Nanobody edits against a Bacillales phospholipase A2 domain

A glutamine on one of the target's helices meets several binder side chains at once, at the edge of a largely hydrophobic patch. The target is a phospholipase A2 domain-containing protein from Bacillales, and the binder is a nanobody. All structures and binding changes here are computed, not measured in a laboratory.

Target sequence: MGNYGKYCGKGNKGGTAIDDLDRACKAHDACFLGMFNVSEKNKKCNIAFVSKLLPIVQKTSITSYKGIYARGALKIFSKNT

Starting nanobody: EVQLQASGGGLVQPGGSLRLSCAASGITLSSYIMSWYRQAPGKQREVVATIFTSGGTTYQDSVEGRFTISRDMAKNTVYLQMNSLKPEDTAVYFCNALNTDSDSGNYWGQGTQVTVSS

The two are predicted to dock like this:
Amino acid sequence: MGNYGKYCGKGNKGGTAIDDLDRACKAHDACFLGMFNVSEKNKKCNIAFVSKLLPIVQKTSITSYKGIYARGALKIFSKNT
Amino acid sequence: EVQLQASGGGLVQPGGSLRLSCAASGITLSSYIMSWYRQAPGKQREVVATIFTSGGTTYQDSVEGRFTISRDMAKNTVYLQMNSLKPEDTAVYFCNALNTDSDSGNYWGQGTQVTVSS
């Protein structure tokens, strides 16, 4: 997948997240800190992330870059929950 | 033809319990993210509980510990057990099925009214 905003995708840019999708990505990036079990950490972090993606998917167009990105992220990360 | 049939709403006193059911046809639950949403008068529809294809669950903060989402794969049905009901839980509740592999796999059931009042 490509990039979106400051925190979605490779190479986080730092600074203020641009919207709710970018904030969800920022929180997902940060979630991996402090977890003991890597496999359990991945599942917990992904559940939290995709739960934030659900309302974004429901309110965005399937033709907008934001909507396409959110749906792609949901597809990828919902598989490891 | 995909259909999601929500039922189980009603009038209940504060502290009471209800169990909502969402019977699905035309889809297999294992392929869909299943959610309950609710909409109170004058408010936006909001996600309340979700069960992912993996079986993982998540809840809105205001209902965590009180509500439980579950599914019965043999009956192709999703449930929402609602305990310790409060007046602020009053809303129309909708079930949603979302297929992450298809742009057209987003289905909504008819709402069922839940009213919590003394």

Numbering runs sequentially along each chain, not by an antibody scheme. Residues belong to the binder unless marked as the target's. Each variant is made from and compared with the reference, the best design so far.

1. In CDR3, N96 hydrogen-bonds to target Q58, D101 grazes target K75, and D103 rests on target I62. Is binding better or worse with N96->I, D101->K and D103->E? Far worse, the prediction says, with no reliable placement. Isoleucine cannot keep the hydrogen bond and lysine may repel target K75, but the edits cannot be judged separately.

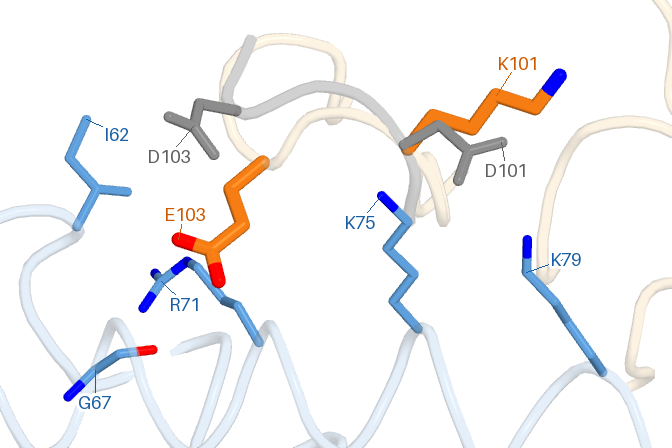
D103->E and D101->K laid onto the reference pose near target I62, R71 and K75, with old side chains gray, new ones orange and target residues blue. Dashes in these pictures mark polar contacts in a single prediction; the text counts only contacts that most of the models share.

2. T100 in CDR3 lies against target L74 and K75. Does T100->V gain or lose affinity? Neither; predicted affinity is about the same. Valine has a similar shape and keeps both contacts, so the threonine hydroxyl seems dispensable.

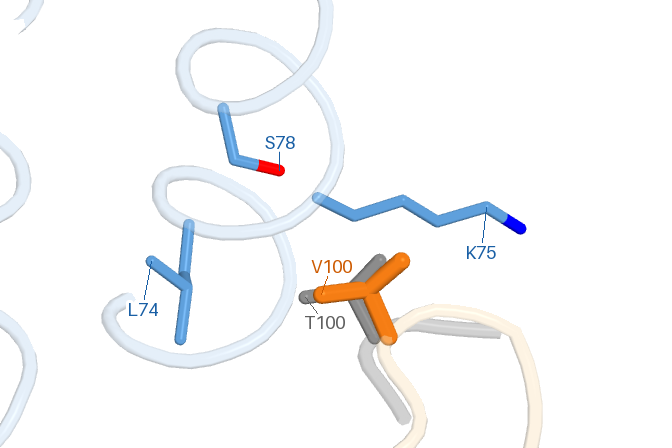
T100->V beside target L74, K75 and S78.

3. F52 in CDR2 covers target V50 and L54, while T100 and D101 meet the target's L74 and K75 stretch. What do F52->I, T100->Y and D101->Y do to complex formation? It is predicted to be strongly disfavoured, and no convincing pose emerges. Two adjacent tyrosines may crowd the helix.

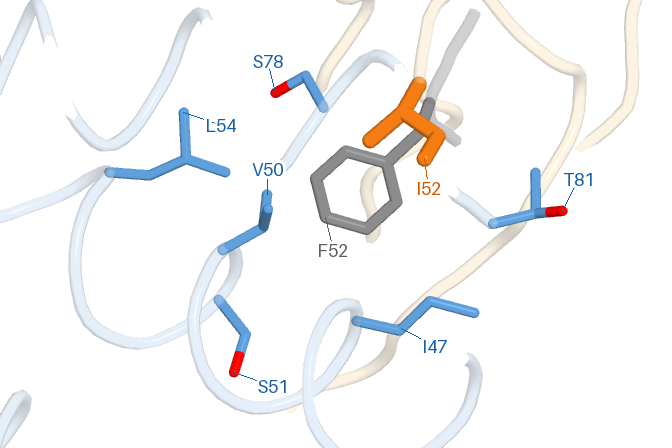
F52->I near target I47, V50 and L54.

4. S54 in CDR2 hydrogen-bonds to target T81, N106 in CDR3 does so to target Q58, and T100 touches target L74 and K75. Could S54->F, T100->W and N106->E cost the binder some grip? Yes, the predicted grip loosens greatly, leaving the pose uncertain. Phenylalanine cannot replace serine's hydroxyl, and either ring may be too bulky.

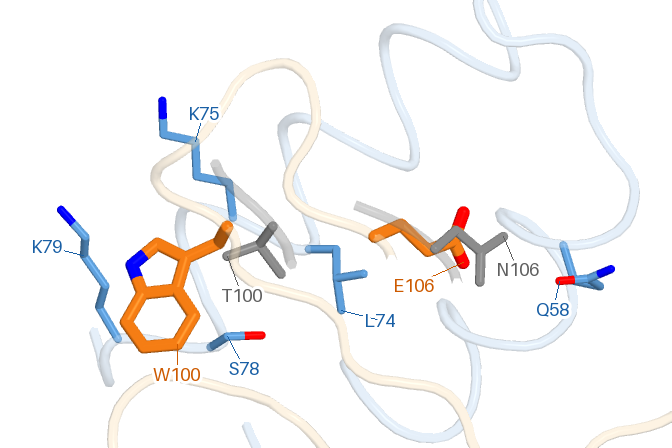
T100->W and N106->E near target Q58, L74 and K75.

5. Is binding better or worse with F52->I alone, replacing the ring on target V50 and L54? Most likely neither. Isoleucine only brushes target I47, V50 and S78, while I33 in CDR1 gains a contact with target S78, perhaps compensating. This edit alone therefore does not account for variant 3.

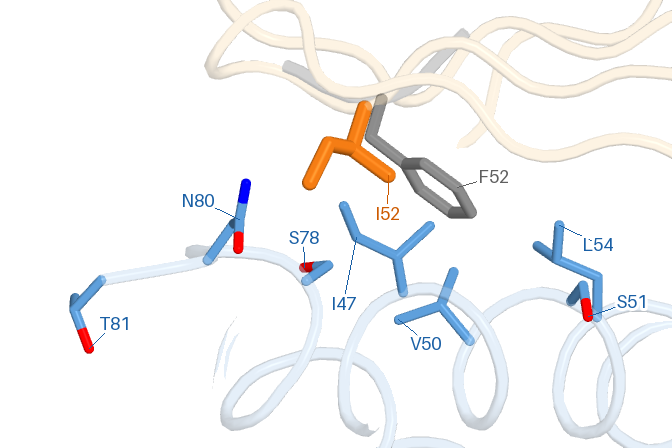
F52->I among target I47, V50, L54 and S78.

6. F52 meets target V50 and L54, S54 bonds to target T81, and T100 meets target L74 and K75. Do F52->D, S54->P and T100->I gain or lose affinity? They lose much of it in the model, which cannot settle on a pose. A charge on the hydrophobic patch and a lost hydroxyl are both plausible causes.

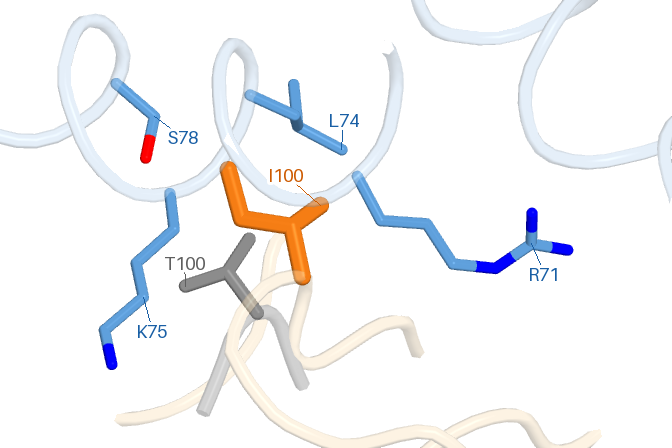
T100->I laid onto the reference pose near target L74 and K75.

7. D103 rests on target I62, a loop residue. What does D103->P do to complex formation? It is predicted to be favoured, and this variant becomes the reference. Proline keeps the contact, probably suiting isoleucine better than a charged group does, and it may also stiffen CDR3.

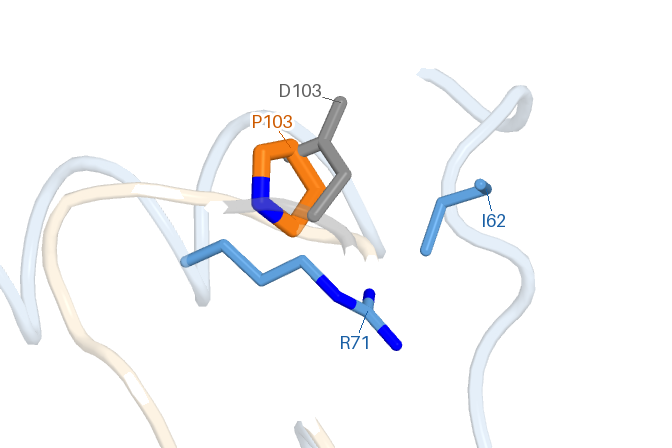
D103->P beside target I62 and R71.

8. T50 in CDR2 touches target L54, P103 touches target I62, and N106 bonds to target Q58. Could T50->R, P103->G and N106->Q weaken the grip? Yes, the computed grip is far looser, with no dependable pose. Arginine puts a long, charged chain against leucine and glycine gives up proline's ring, though neither is isolated here.

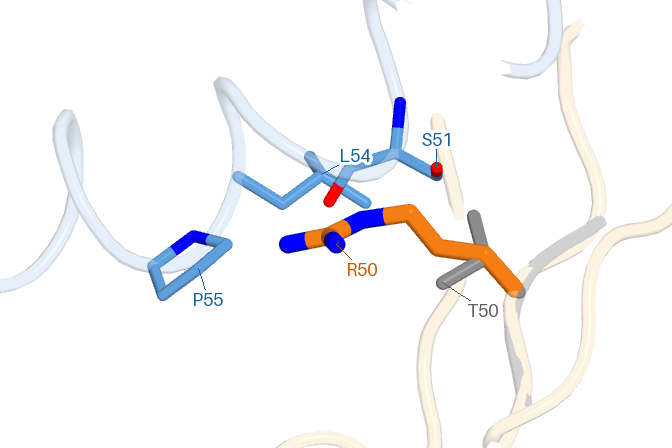
T50->R laid onto the reference pose near target S51, L54 and P55.

9. N96 hydrogen-bonds to target Q58. Is binding better or worse with N96->R? Much worse, most likely, and the binder finds no clear position. Arginine can donate hydrogen bonds, but is probably too long for a spot that fits a short amide.

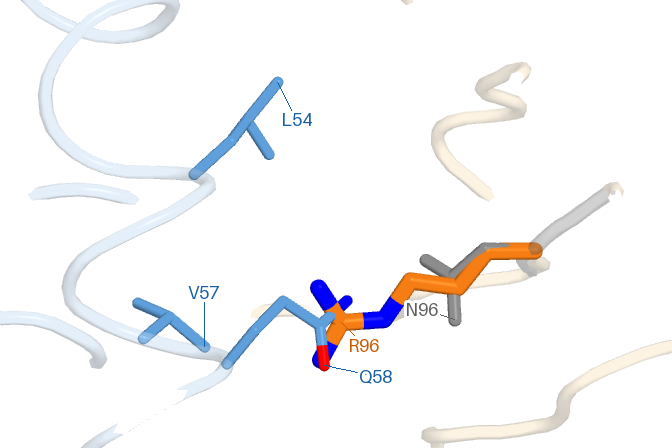
N96->R laid onto the reference pose near target L54, V57 and Q58.

10. S31 in CDR1 has no lasting target contact, T58 in CDR2 lies on target I47 and S51, and N106 bonds to target Q58. Do S31->D, T58->Y and N106->D gain or lose affinity? Predicted affinity drops sharply, and the arrangement is unresolved. Aspartate lacks asparagine's hydrogen-bond donor, which is one possible cause among the edits.

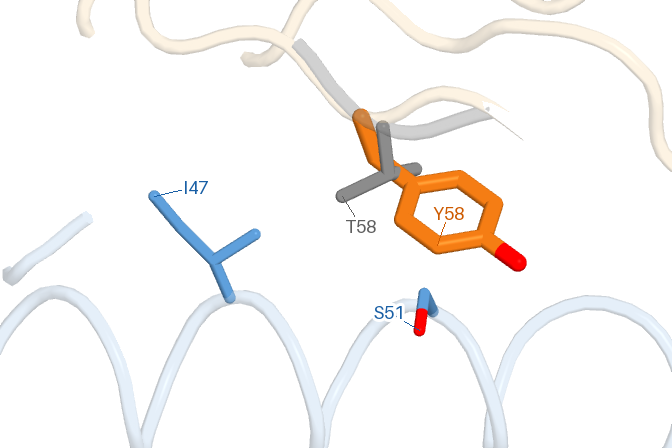
T58->Y beside target I47 and S51.

11. What does N96->Y, again replacing a hydrogen-bond partner of target Q58, do to complex formation? It is predicted to be heavily disfavoured, without a trustworthy pose. Like arginine, tyrosine is polar at its tip but large, which suggests that room here is limited.

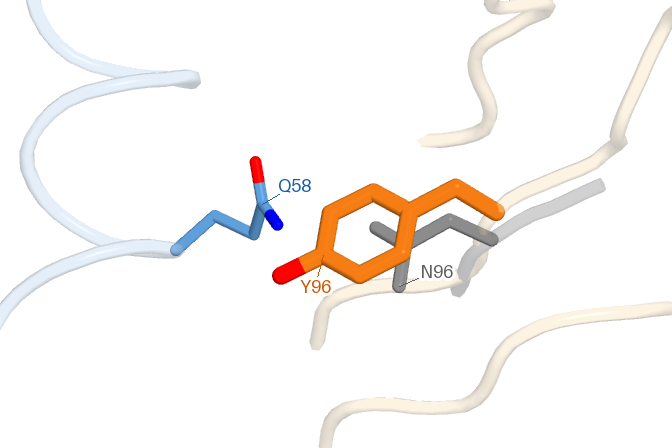
N96->Y beside target Q58.

12. T58 touches target I47 and S51, N96 bonds to target Q58, and D101 grazes target K75. Could T58->L, N96->T and D101->S cost some grip? Yes, the modelled grip loosens severely and no pose stands out. Threonine is small, so position 96 may need the amide's geometry too, although the other edits could be responsible.

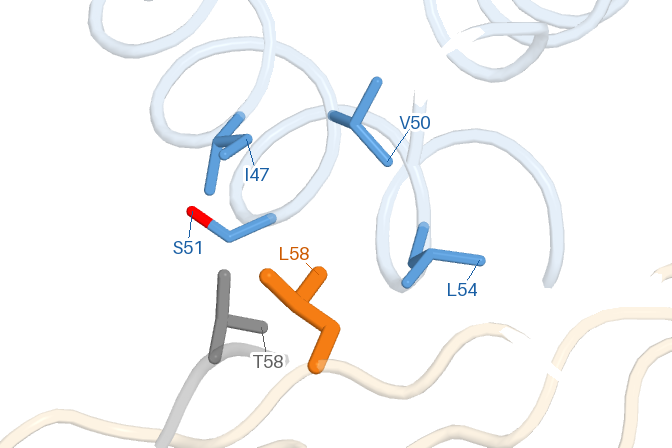
T58->L near target I47, V50 and S51.

13. T50 touches target L54, S54 bonds to target T81, and L98 in CDR3 sits on target V57. Is binding better or worse with T50->I, S54->Y and L98->S? Far worse, most likely, with the docking left in doubt. Serine may uncover hydrophobic surface, and tyrosine may overfill the space by target T81.

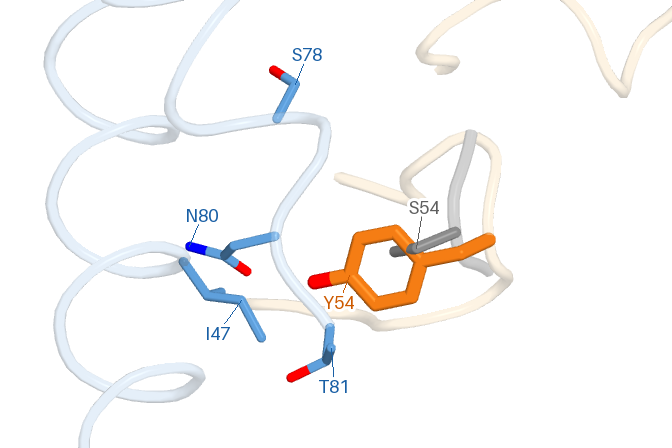
S54->Y near target S78, N80 and T81.

14. I33 contacts target L74, P103 contacts target I62, and N106 bonds to target Q58. Do I33->V, P103->I and N106->Y gain or lose affinity? The computed loss is large, and no firm pose results. Giving up the amide or the rigid proline could each contribute.

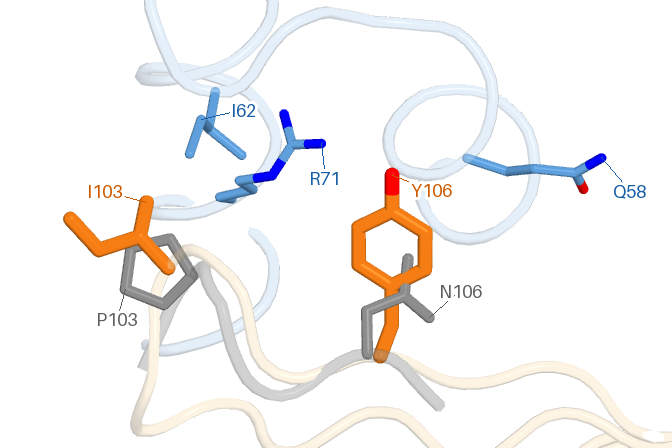
N106->Y and P103->I near target Q58 and I62.

15. L98 sits on target V57. What does L98->K do to complex formation? It is predicted to be strongly disfavoured, with no credible placement. Lysine probably brings a charge into a hydrophobic pocket where water cannot easily reach it.

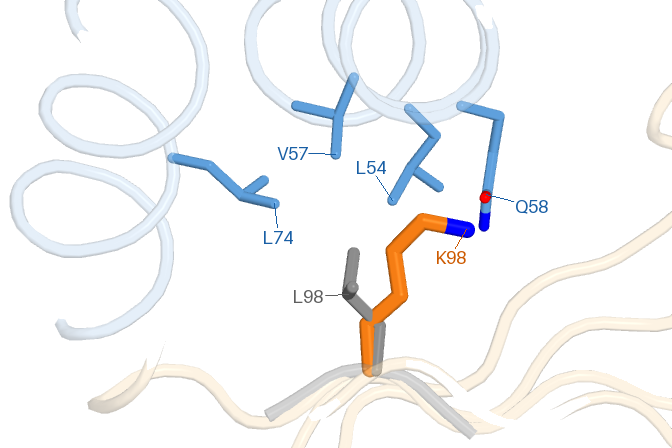
L98->K laid onto the reference pose among target L54, V57, Q58 and L74.

16. S35 in CDR1 only skims target L54. Could S35->I cost some grip? Yes, the predicted grip loosens. Isoleucine does press against target L54, and F52 gains target T81, but T58 loses target S51. The added bulk may shift the binder, so a new hydrophobic contact need not help.

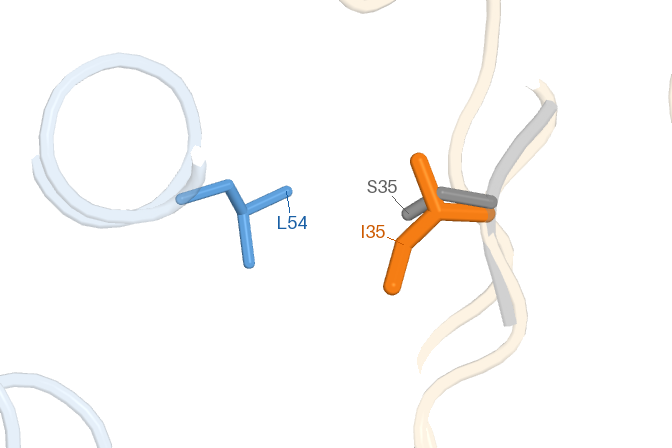
S35->I beside target L54.

17. G56 in CDR2 grazes target T81, T58 lies on target I47 and S51, and S104 in CDR3 has no regular contact. Is binding better or worse with G56->S, T58->H and S104->R? Better, most likely, and this variant becomes the reference. S56 meets target I47 and hydrogen-bonds to the backbone of target T81. H58 keeps both contacts and adds a hydrogen bond to target S51. R104 stays clear of the target, and I33 loses target L74. The new bonds plausibly explain the gain, but no single edit can be credited.

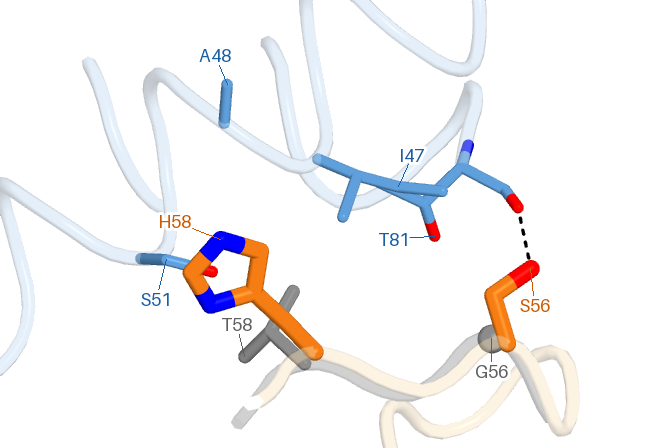
T58->H and G56->S near target I47, S51 and T81.

18. L98 now touches both target V57 and L74. Does L98->G gain or lose affinity? It loses a great deal of predicted affinity. Glycine makes no lasting contact. F52 picks up target I47 and T81, but S54 loses a hydrogen bond to target T81, and both the T100 contact and the D101 salt bridge with target K75 disappear. Leucine appears to seat the surrounding interface.

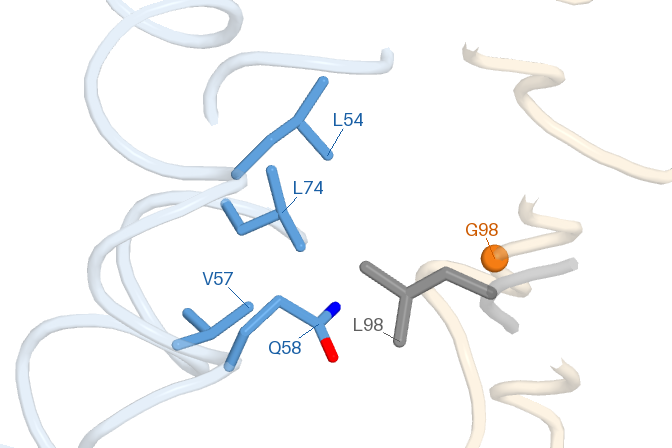
L98->G among target L54, V57, Q58 and L74.

The best design overall is variant 17, carrying D103->P, G56->S, T58->H and S104->R. It is predicted to bind far better than the start, with moderate confidence in the modelled interface.

Final nanobody: EVQLQASGGGLVQPGGSLRLSCAASGITLSSYIMSWYRQAPGKQREVVATIFTSGSTHYQDSVEGRFTISRDMAKNTVYLQMNSLKPEDTAVYFCNALNTDSPRGNYWGQGTQVTVSS

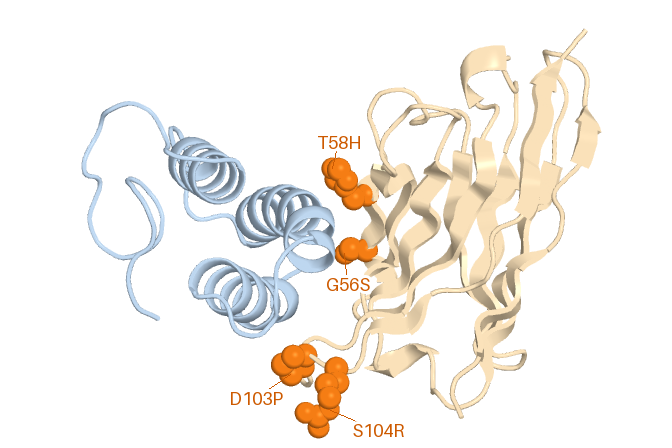
The final complex, with the target pale blue, the binder pale orange and side chains that differ from the start as orange spheres.

What does this target want from a binder? The predictions favour a short amide at 96 facing target Q58, which N106 also bonds to and framework Y37 and W108 flank. They favour leucine at 98 against target V57 and L74, and proline at 103 on target I62. Along CDR2, the preferred design has serines at 54 and 56 bonding to target T81, and histidine at 58 bonding to target S51. I33 and T50 cover target L54, and D101 pairs with target K75. There is some freedom at 52 (phenylalanine or isoleucine) and at 100 (threonine or valine).

The predictions argue against large side chains at 96, lysine or glycine at 98, and isoleucine at 35. Every variant that replaces S54 or N106 also fares badly, but always alongside other edits, so the case for keeping those two is less certain.